# Antibody mutations at the surface of a DUF1949 protein

The target is a DUF1949 domain-containing protein from Nocardioides.

Target sequence (residues unprefixed): MRAALEAAGTRERRLLREVGLEVEHAEAGRVEGELRSRGVELLDVQWGASVHLVLGVAPSDDAATRALLAEVTAGAAEPVALGERWVDVGGVAGA

Starting Fv (heavy H: and light L:, each numbered sequentially): VH: QVKLVESGGGVVQPGRSLRLSCEASGFTFYQYSMHWVRQAPGKGLEWVAVISFIKNRKYYADSVKGRFTISRDNSKNTVFMQMDSLRAEDTAVYYCHRTVSTARDPHDYWGQGTLVTVSS VL: DIQMTQSPSTLSASVGDRVTITCRASQFVGNLLAWYQQKPGKAPKLLIYKASNLASGVPSRFSGSGSETHFTLTISSLQPDDVATYYCQEIYGYPLTFGQGTKVEIK

The two are predicted to dock like this:
């Protein structure tokens, strides 16, 4: 899907798959930073006894994102499919 | 508008059961862990239980473990607490709580509470 | 289990005073410490998360500090609207634990 939105104000929609990731709080800052620096869309971070990240993943990026999660978490990642949402291109896909 | 509404409180005798419900609206329920917190009359807050949105992991305060069961139904945007073998010390207002999210405005949400009274 | 001890239990101060409430954990909790405000007959509301981050809509006269086992909540200039009971809670490990509360009153 081409993002022509910034040039013409066209309202295009993209599908985001919502993925949950549970991370130990000792590692959470590093994992969050790595994911953001690699361009992964973080929809939410919920701090607590375990840190929960909610990622937005385009279907075309699914395999690459899974590989990145394995890399960043040293193979400990257990991502969980949560749901899907449609978002306007360039819009905020948060809560 | 985020809203949490508890129900199911009442007056019961010791040893009986109650089921609390908390109906949520105004946010993407299936992406949040949900908590129960209680407050006995004139006393402080006591955390009771949580159900995580990741794999529905459940944790309980020692005072209720084995007697209370937290659960959720994402299709109904509802969290439940089954309270069995109730004791006088379980008398409290029970709050449903969604903890802070950093997605937009860091804010938590509480219901109005539902009163459970356990007495002879 | 982690024990959270607040002090003082009750605090009386004048409008405009600087107010400090402390919370001590029986073991390490990092910065995973929250502060809540509760007015009579109302549900609590979050003031501070992760020891020092202000929740949305909370007046800037509130601040939090500390780490590991010792934490403070400060109200820089007490206002009548701040009359309430304040609770700390560790969010570090299950079971989660609240402090016993601090009631703040105006003289």
């Amino acid at each position: 899907m081409r993002a022509a939105l910034e040039a013409a104000g066209t309202r295009e929609r993209r599908l985001l798959r919502e993925v949950g990731l549970e991370v130990e709080h000792a590692e959470a800052g590093r994992v969050e930073g790595e994911l953001r620096s690699r361009g992964v869309e973080l929809l939410d971070v919920q701090w607590g006894a375990s840190v929960h990240l909610v990622l937005g993943v385009a279907p075309s990026d699914d395999a690459a994102t899974r590989a990145l999660l394995a890399e960043v978490t040293a193979g400990a990642a257990e991502p969980v499919a949560l749901g899907e949402r449609w978002v306007d291109v360039g819009g905020v896909a948060g809560a | 508008q985020v809203k949490l509404v508890e129900s199911g409180g009442g007056v019961v005798q010791p040893g009986r059961s109650l089921r609390l419900s908390c109906e949520a609206s105004g946010f993407t329920f299936y992406q949040y862990s949900m908590h129960w917190v209680r407050q006995a009359p004139g006393k402080g807050l006591e955390w009771v239980a949580v159900i995580s949105f990741i794999k529905n992991r459940k944790y309980y305060a020692d005072s209720v473990k084995g007697r209370f069961t937290i659960s959720r139904d994402n299709s109904k945007n509802t969290v439940f607490m089954q309270m069995d073998s109730l004791r006088a010390e379980d008398t409290a207002v029970y709050y449903c709580h969604r903890t802070v999210s950093t997605a937009r405005d860091p804010h938590d949400y509480w219901g109005q509470g539902t009163l459970v009274t356990v007495s002879s | 289990d982690i024990q959270m001890t607040q002090s003082p239990s009750t605090l009386s101060a004048s409008v405009g005073d600087r107010v400090t409430i402390t919370c001590r954990a029986s073991q390490f909790v990092g910065n995973l410490l929250a502060w809540y405000q509760q007015k009579p007959g109302k549900a609590p509301k979050l003031l501070i998360y992760k020891a020092s981050n202000l929740a949305s809509g909370v007046p800037s006269r509130f601040s939090g500090s500390g780490s590991e086992t010792h934490f403070t909540l400060t109200i820089s200039s007490l206002q009548p609207d701040d009359v309430a009971t304040y609770y700390c809670q560790e969010i570090y490990g299950y079971p989660l634990t609240f402090g016993q509360g601090t009631k703040v009153e105006i003289k």

Every structure and binding outcome here comes from computation, and none is measured.

## The heavy-chain loops and the target's strands

Q: Do H:Y32V and H:T102M push the predicted affinity up or down?

A: Down, by a lot. Valine hardly reaches Q46, where the H:Y32 ring rests. Methionine keeps the backbone pairing with V45, but threonine's additional hydrogen bond to that backbone disappears, as does a bond to D44. Either mutation could be responsible.

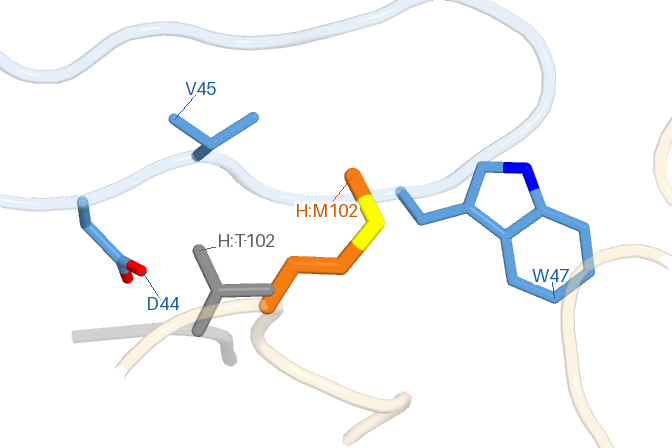
H:T102M beside D44, V45 and W47, with the old side chain gray, the new one orange and target residues blue. In every panel, a dashed line is a polar contact in that particular model; only those that persist from model to model count as bonds in the text.

Q: How is predicted binding affected by H:Y30L, H:K55T and L:Y92W?

A: Negatively. H:Y30 hydrogen-bonds to E18 and lies across E18, L82 and G83, whereas leucine retains only L82. H:K55T trades a salt bridge with E78 and contact with V80 for a hydrogen bond to E22. Tryptophan stays against target H25 and adds a backbone hydrogen bond, apparently too little to compensate.

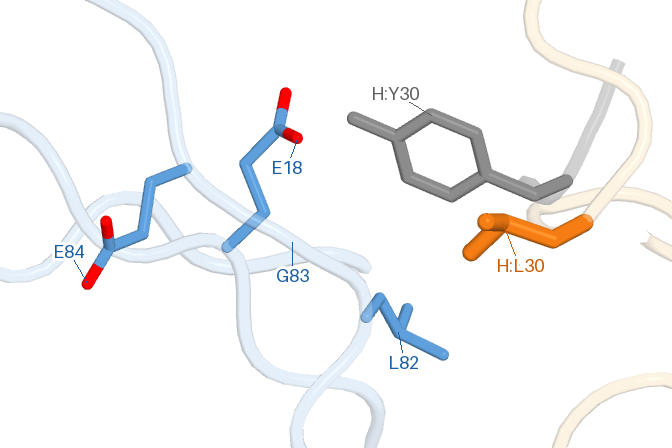
H:Y30L with target E18, L82 and G83.

Q: H:S52R, H:F53T and L:Y94W: good idea or bad idea for binding?

A: Bad idea; predicted binding drops steeply. The mutant cannot be placed reliably on the target, so its contacts are unknown. In the parent sequence, the best design so far, H:F53 covers target Q46, H52, V54 and L82. Removing that ring while enlarging its neighbour and the residue facing A49 may spoil the fit.

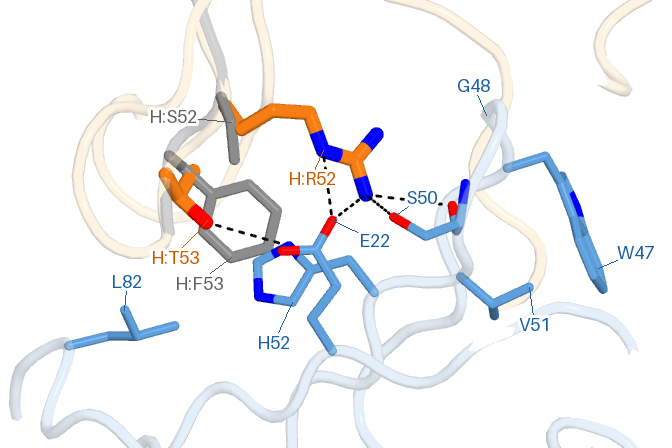
H:F53T and H:S52R with target E22, W47, H52 and L82.

Q: How would you rate H:A103L with H:R104E for binding?

A: Beneficial, the prediction says. Alanine touches only D44, while leucine extends along L42, L43, D44 and V45. H:R104 merely grazes the target, but glutamate forms a salt bridge with R85 and a backbone hydrogen bond to D44, despite sitting near that residue's negative charge. Greater burial and the charge pairing may both help. Both mutations enter the parent sequence.

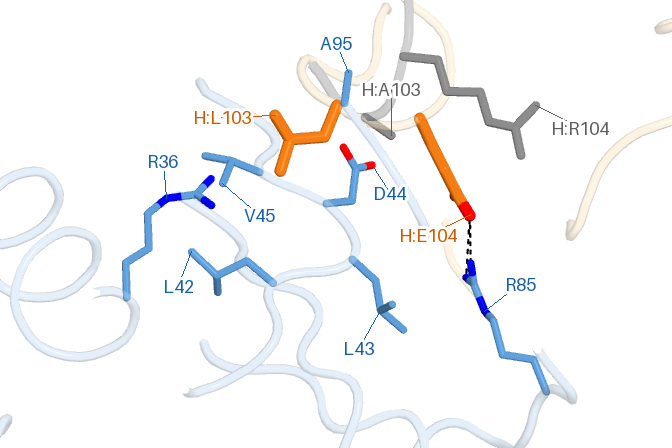
H:A103L and H:R104E with target L42 through V45 and R85.

Q: In your opinion, do H:Q31I and H:R57V move affinity up or down?

A: Far down, as modelled. The H:Q31 amide hydrogen-bonds to E18 and R85, which isoleucine cannot do, although it settles against V54 and L82. Valine gives up the salt bridge from H:R57 to E22 and finds no lasting partner. The added nonpolar contact seems a poor exchange for these polar links.

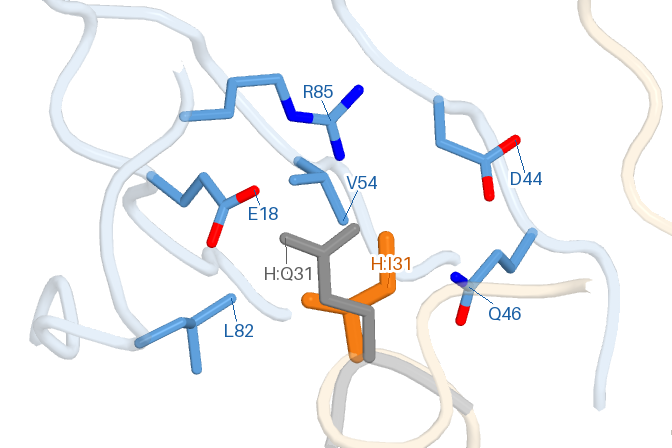
H:Q31I among target E18, Q46, V54, L82 and R85.

Q: How does binding respond to H:F53Q and L:Y92Q?

A: Very negatively in the prediction, which finds no dependable arrangement for the complex. The parent sequence sets H:F53 on the patch around V54 and L82, and L:Y92 against target H25. Flexible, polar glutamines may be unable to replace both broad rings at once.

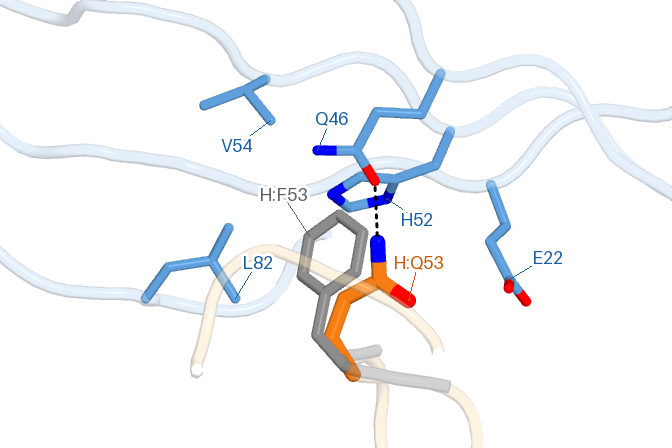
H:F53Q with target Q46, H52, V54 and L82.

## CDR-L3 and the heavy-chain loops

Q: Are H:T102V and L:I91F a good idea or a bad idea for binding?

A: A bad idea; computed binding drops. Valine has threonine's shape without its hydroxyl, and loses the extra hydrogen bond to the V45 backbone along with the bond to D44. Phenylalanine spreads over W47, G48 and A49, but the backbone pairing of L:I91 with A49 goes. New polar contacts elsewhere do not rescue the mutant.

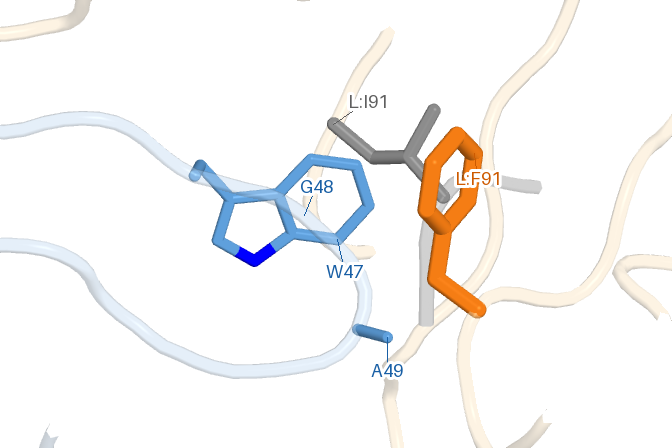
L:I91F beside target W47, G48 and A49.

Q: How do H:S33D, H:S52E and L:I91V rate as a modification to binding?

A: Neutral, going by the prediction. Both serines only skim target H52. Aspartate now hydrogen-bonds to it, while glutamate lands near the like-charged E22. Valine touches W47 and G48 without the backbone bond to A49, and H:F53 loses Q46 and V54. Gains and losses may cancel, and the parent sequence stays unchanged.

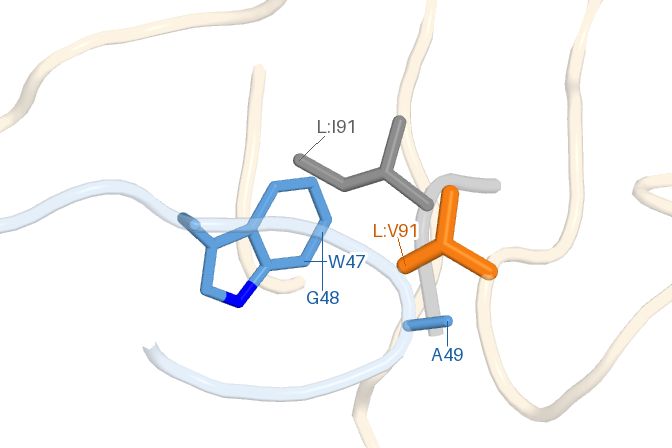
L:I91V with target W47, G48 and A49.

Q: Would you expect H:F53H, H:I54T and L:Y94F to push affinity up or down?

A: Sharply down, by prediction, with no trustworthy placement to inspect. In the parent sequence, H:I54 lies over target G20, L21, E22 and H52, next to the H:F53 patch. Making both residues smaller and more polar plausibly weakens this nonpolar cover. The effect of removing the hydroxyl from L:Y94, beside A49, cannot be separated out.

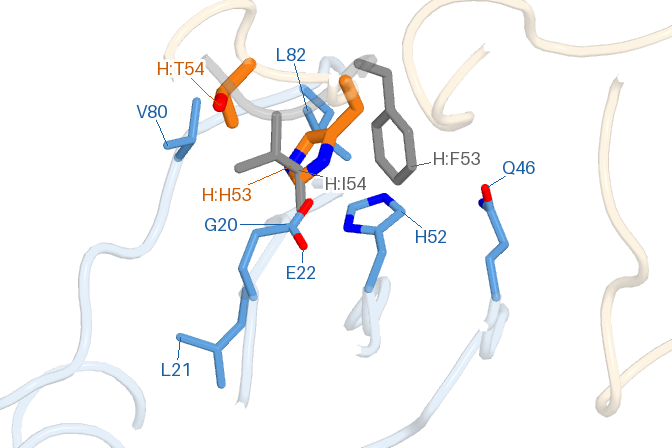
H:F53H and H:I54T with target G20, L21, E22, H52 and L82.

Q: How is binding affected by H:Y32F and L:Y92K?

A: Negatively, with a large predicted loss. Phenylalanine preserves the contact with Q46. Lysine scarcely meets target H25, where tyrosine supplies both packing and a backbone hydrogen bond, and neighbouring L:I91 loses its bond to A49. The visible damage is mostly in CDR-L3, though the missing H:Y32 hydroxyl could also matter.

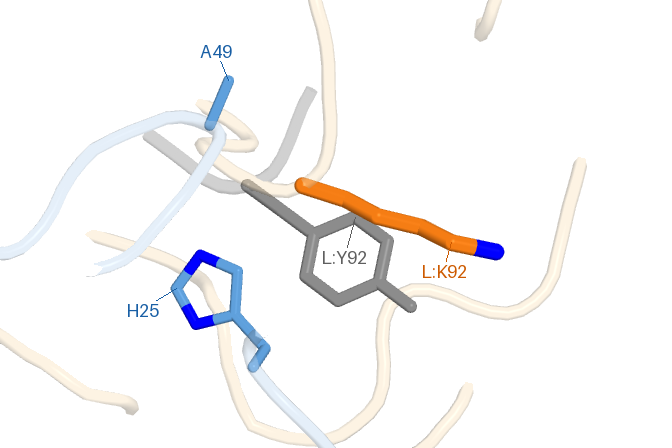
L:Y92K near target H25 and A49.

## CDR-H1 and CDR-H2

Q: H:Y30H with H:S101Y: good or bad for binding?

A: Bad; expected binding falls a long way, and the mutant's position on the target is uncertain. Histidine may be too short to reproduce the reach of H:Y30 to E18, L82 and G83. H:S101 hydrogen-bonds to D44 and sits against Q46, where a tyrosine may not fit.

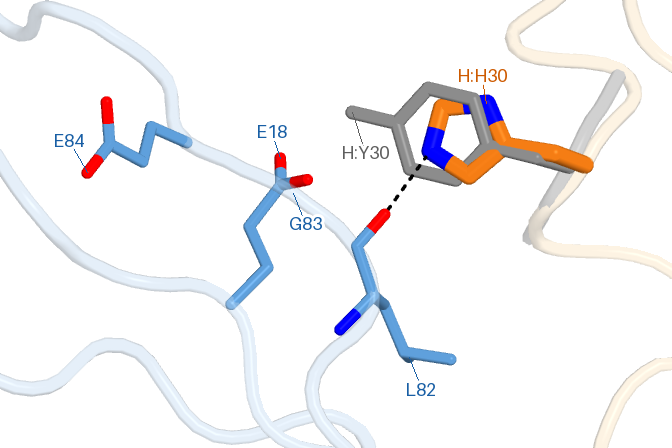
H:Y30H with target E18, L82 and G83.

Q: What is your rating of H:Y32N, H:S52K and L:K50Y for binding?

A: Very harmful, as computed. Lysine gains a salt bridge with E22 and contact with target H52, and the new tyrosine touches target H25 as well as W47. However, asparagine largely lets go of Q46, L:L32 loses W47, and H:L103 loses L42. These losses may outweigh the gains, but the contacts do not readily explain so large a drop.

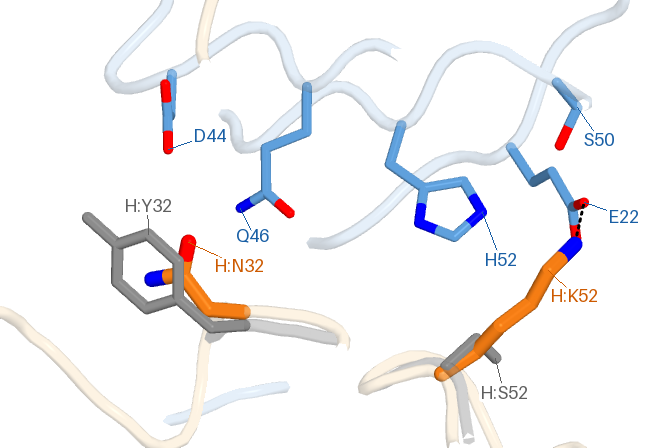
H:S52K and H:Y32N with target E22, D44, Q46 and H52.

Q: Which way do H:I54Q, L:Y92Q and L:Y94W push affinity?

A: Down, and the predicted fall is large. H:I54Q abandons target G20, L21, E22 and H52 for V80, while L:Y92Q leaves target H25. Tryptophan keeps the contact with A49. H:F53 also slips off Q46 and V54, and H:K55 loses its salt bridge, suggesting that CDR-H2 as a whole sits differently.

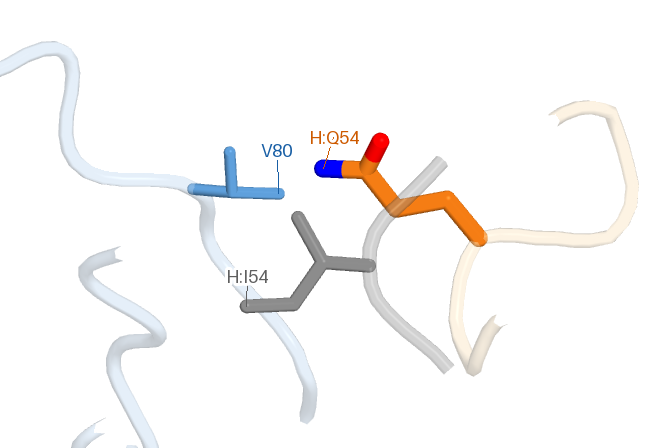
H:I54Q near target V80, with the old binder laid onto the new pose.

## Around target W47 and H52

Q: How do H:F53Q, H:T102V and L:K50L affect binding?

A: Negatively, according to the model. Glutamine hydrogen-bonds to target Q46 and H52, but gives up the ring's contacts with nonpolar V54 and L82. Valine again lacks the hydroxyl that bonds to the V45 backbone. Leucine rests on W47 just as lysine does, so the heavy-chain mutations look the likelier causes.

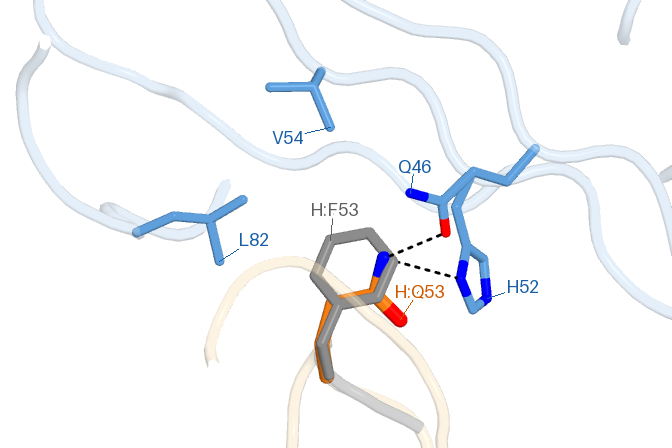
H:F53Q beside target Q46, H52, V54 and L82.

Q: H:S52E, L:G30D and L:I91V: good idea or bad idea for binding?

A: Good idea; predicted affinity rises. Glutamate lies against target H52, which serine hardly reaches, despite the nearby charge of E22. Valine exchanges the A49 backbone bond for contact with W47. Elsewhere, H:Y32 gains a hydrogen bond to D44 and L:Y92 leaves target H25.

Neither L:G30 nor its replacement holds a stable contact. The earlier mutant with H:S33D in place of L:G30D comes out neutral, and the contacts do not clearly explain the difference. All three mutations join the parent sequence.

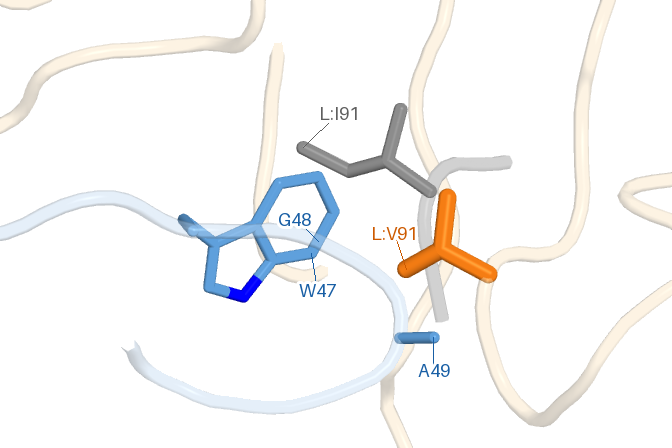
L:I91V alongside target W47, G48 and A49.

Q: How would you rate the reversion H:E52S, together with L:Y49Q, for binding?

A: Predicted to be very harmful. Serine withdraws from target H52, and glutamine loses the contact that the framework residue L:Y49 makes with W47. The bond from H:Y32 to D44 also goes. Any relief of repulsion near E22 seems outweighed, though the reversion is not tested alone.

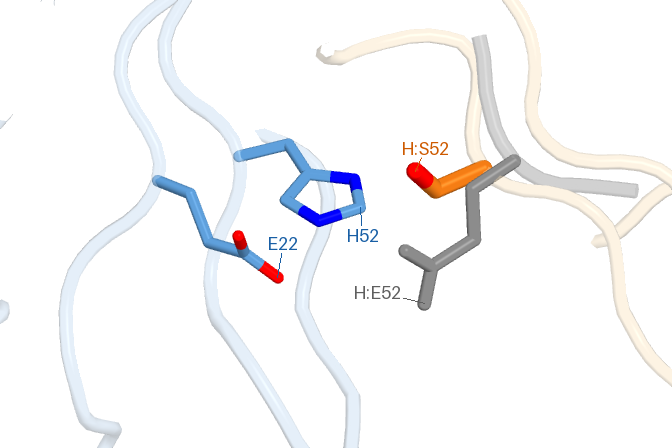
H:E52S with target E22 and H52.

Q: Do H:Y32E, H:F53Y and H:K55V send affinity up or down?

A: Steeply down in the prediction, which yields no reliable bound structure. Glutamate may be repelled by D44, the hydrogen-bond partner of H:Y32, and valine cannot keep the salt bridge with E78. H:F53Y also adds a hydroxyl to a ring facing nonpolar V54 and L82. Any of these could contribute.

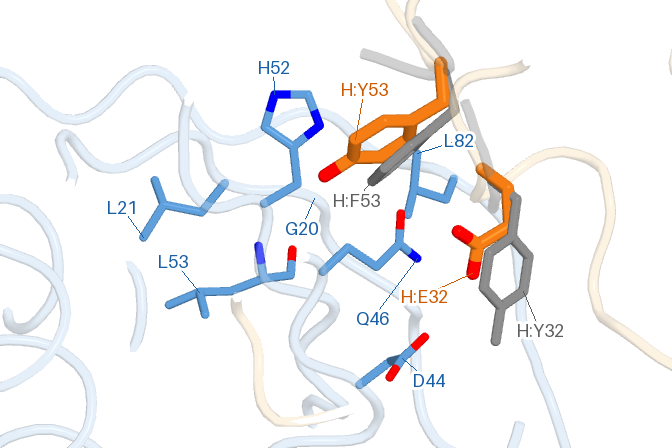
H:F53Y and H:Y32E with target D44, Q46, H52 and L82, the mutant laid onto the earlier design's pose.

Q: How is binding affected by H:Y30I, H:L103S and L:L32N?

A: Very negatively, as modelled. Isoleucine loses E18 and only brushes L82. Serine hydrogen-bonds to D44 and the V45 backbone, but forfeits leucine's packing from L42 to V45. Asparagine bonds to target H25 and W47, though it no longer lies against the latter. The new hydrogen bonds apparently cannot repay the lost packing, perhaps because polar groups must shed water to form them.

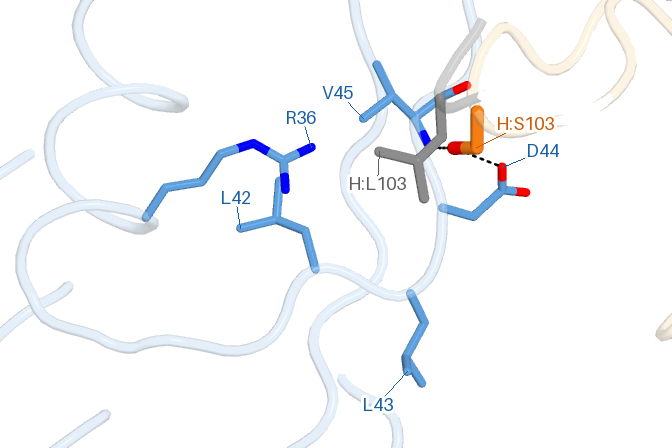
H:L103S with target L42, L43, D44 and V45.

## The whole interface

The best design carries H:S52E, H:A103L, H:R104E, L:G30D and L:I91V. It is predicted to bind far better than the start, with a confidently modelled interface.

Final sequence: VH: QVKLVESGGGVVQPGRSLRLSCEASGFTFYQYSMHWVRQAPGKGLEWVAVIEFIKNRKYYADSVKGRFTISRDNSKNTVFMQMDSLRAEDTAVYYCHRTVSTLEDPHDYWGQGTLVTVSS VL: DIQMTQSPSTLSASVGDRVTITCRASQFVDNLLAWYQQKPGKAPKLLIYKASNLASGVPSRFSGSGSETHFTLTISSLQPDDVATYYCQEVYGYPLTFGQGTKVEIK

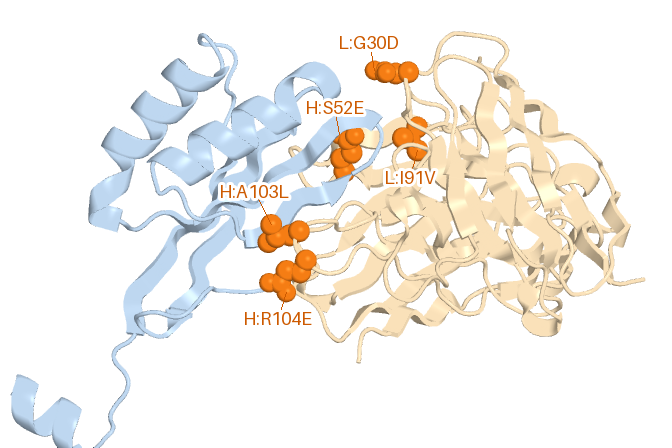
The final complex, with the target pale blue, the binder pale orange and side chains that differ from the start as orange spheres.

Every mutant combines mutations, so preferences at single positions are inferences. Along target L42 to Q46, the predictions favor leucine at H:103 for packing, the small hydroxyl-bearing H:S101 and H:T102 for hydrogen bonds, and the H:Y32 ring over Q46. H:E104 accompanies the leucine, although its salt bridge is not among the final contacts.

Across the neighbouring strands, they favor aromatic H:F53 and aliphatic H:I54, with H:E52 against target H52. Around these, H:Y30 and H:Q31 supply hydrogen bonds to E18, while positive H:K55 and H:R57 pair with E78 and E22. On the light-chain side, they favor enclosing W47 with the rings and hydrocarbon portions of L:L32, L:Y49, L:K50 and a compact L:V91.

The predictions argue against shrinking the aromatics at H:30, H:32 and H:53, making H:I54 or H:L103 polar, and removing the CDR-H2 salt bridges, even when the replacement offers a new hydrogen bond.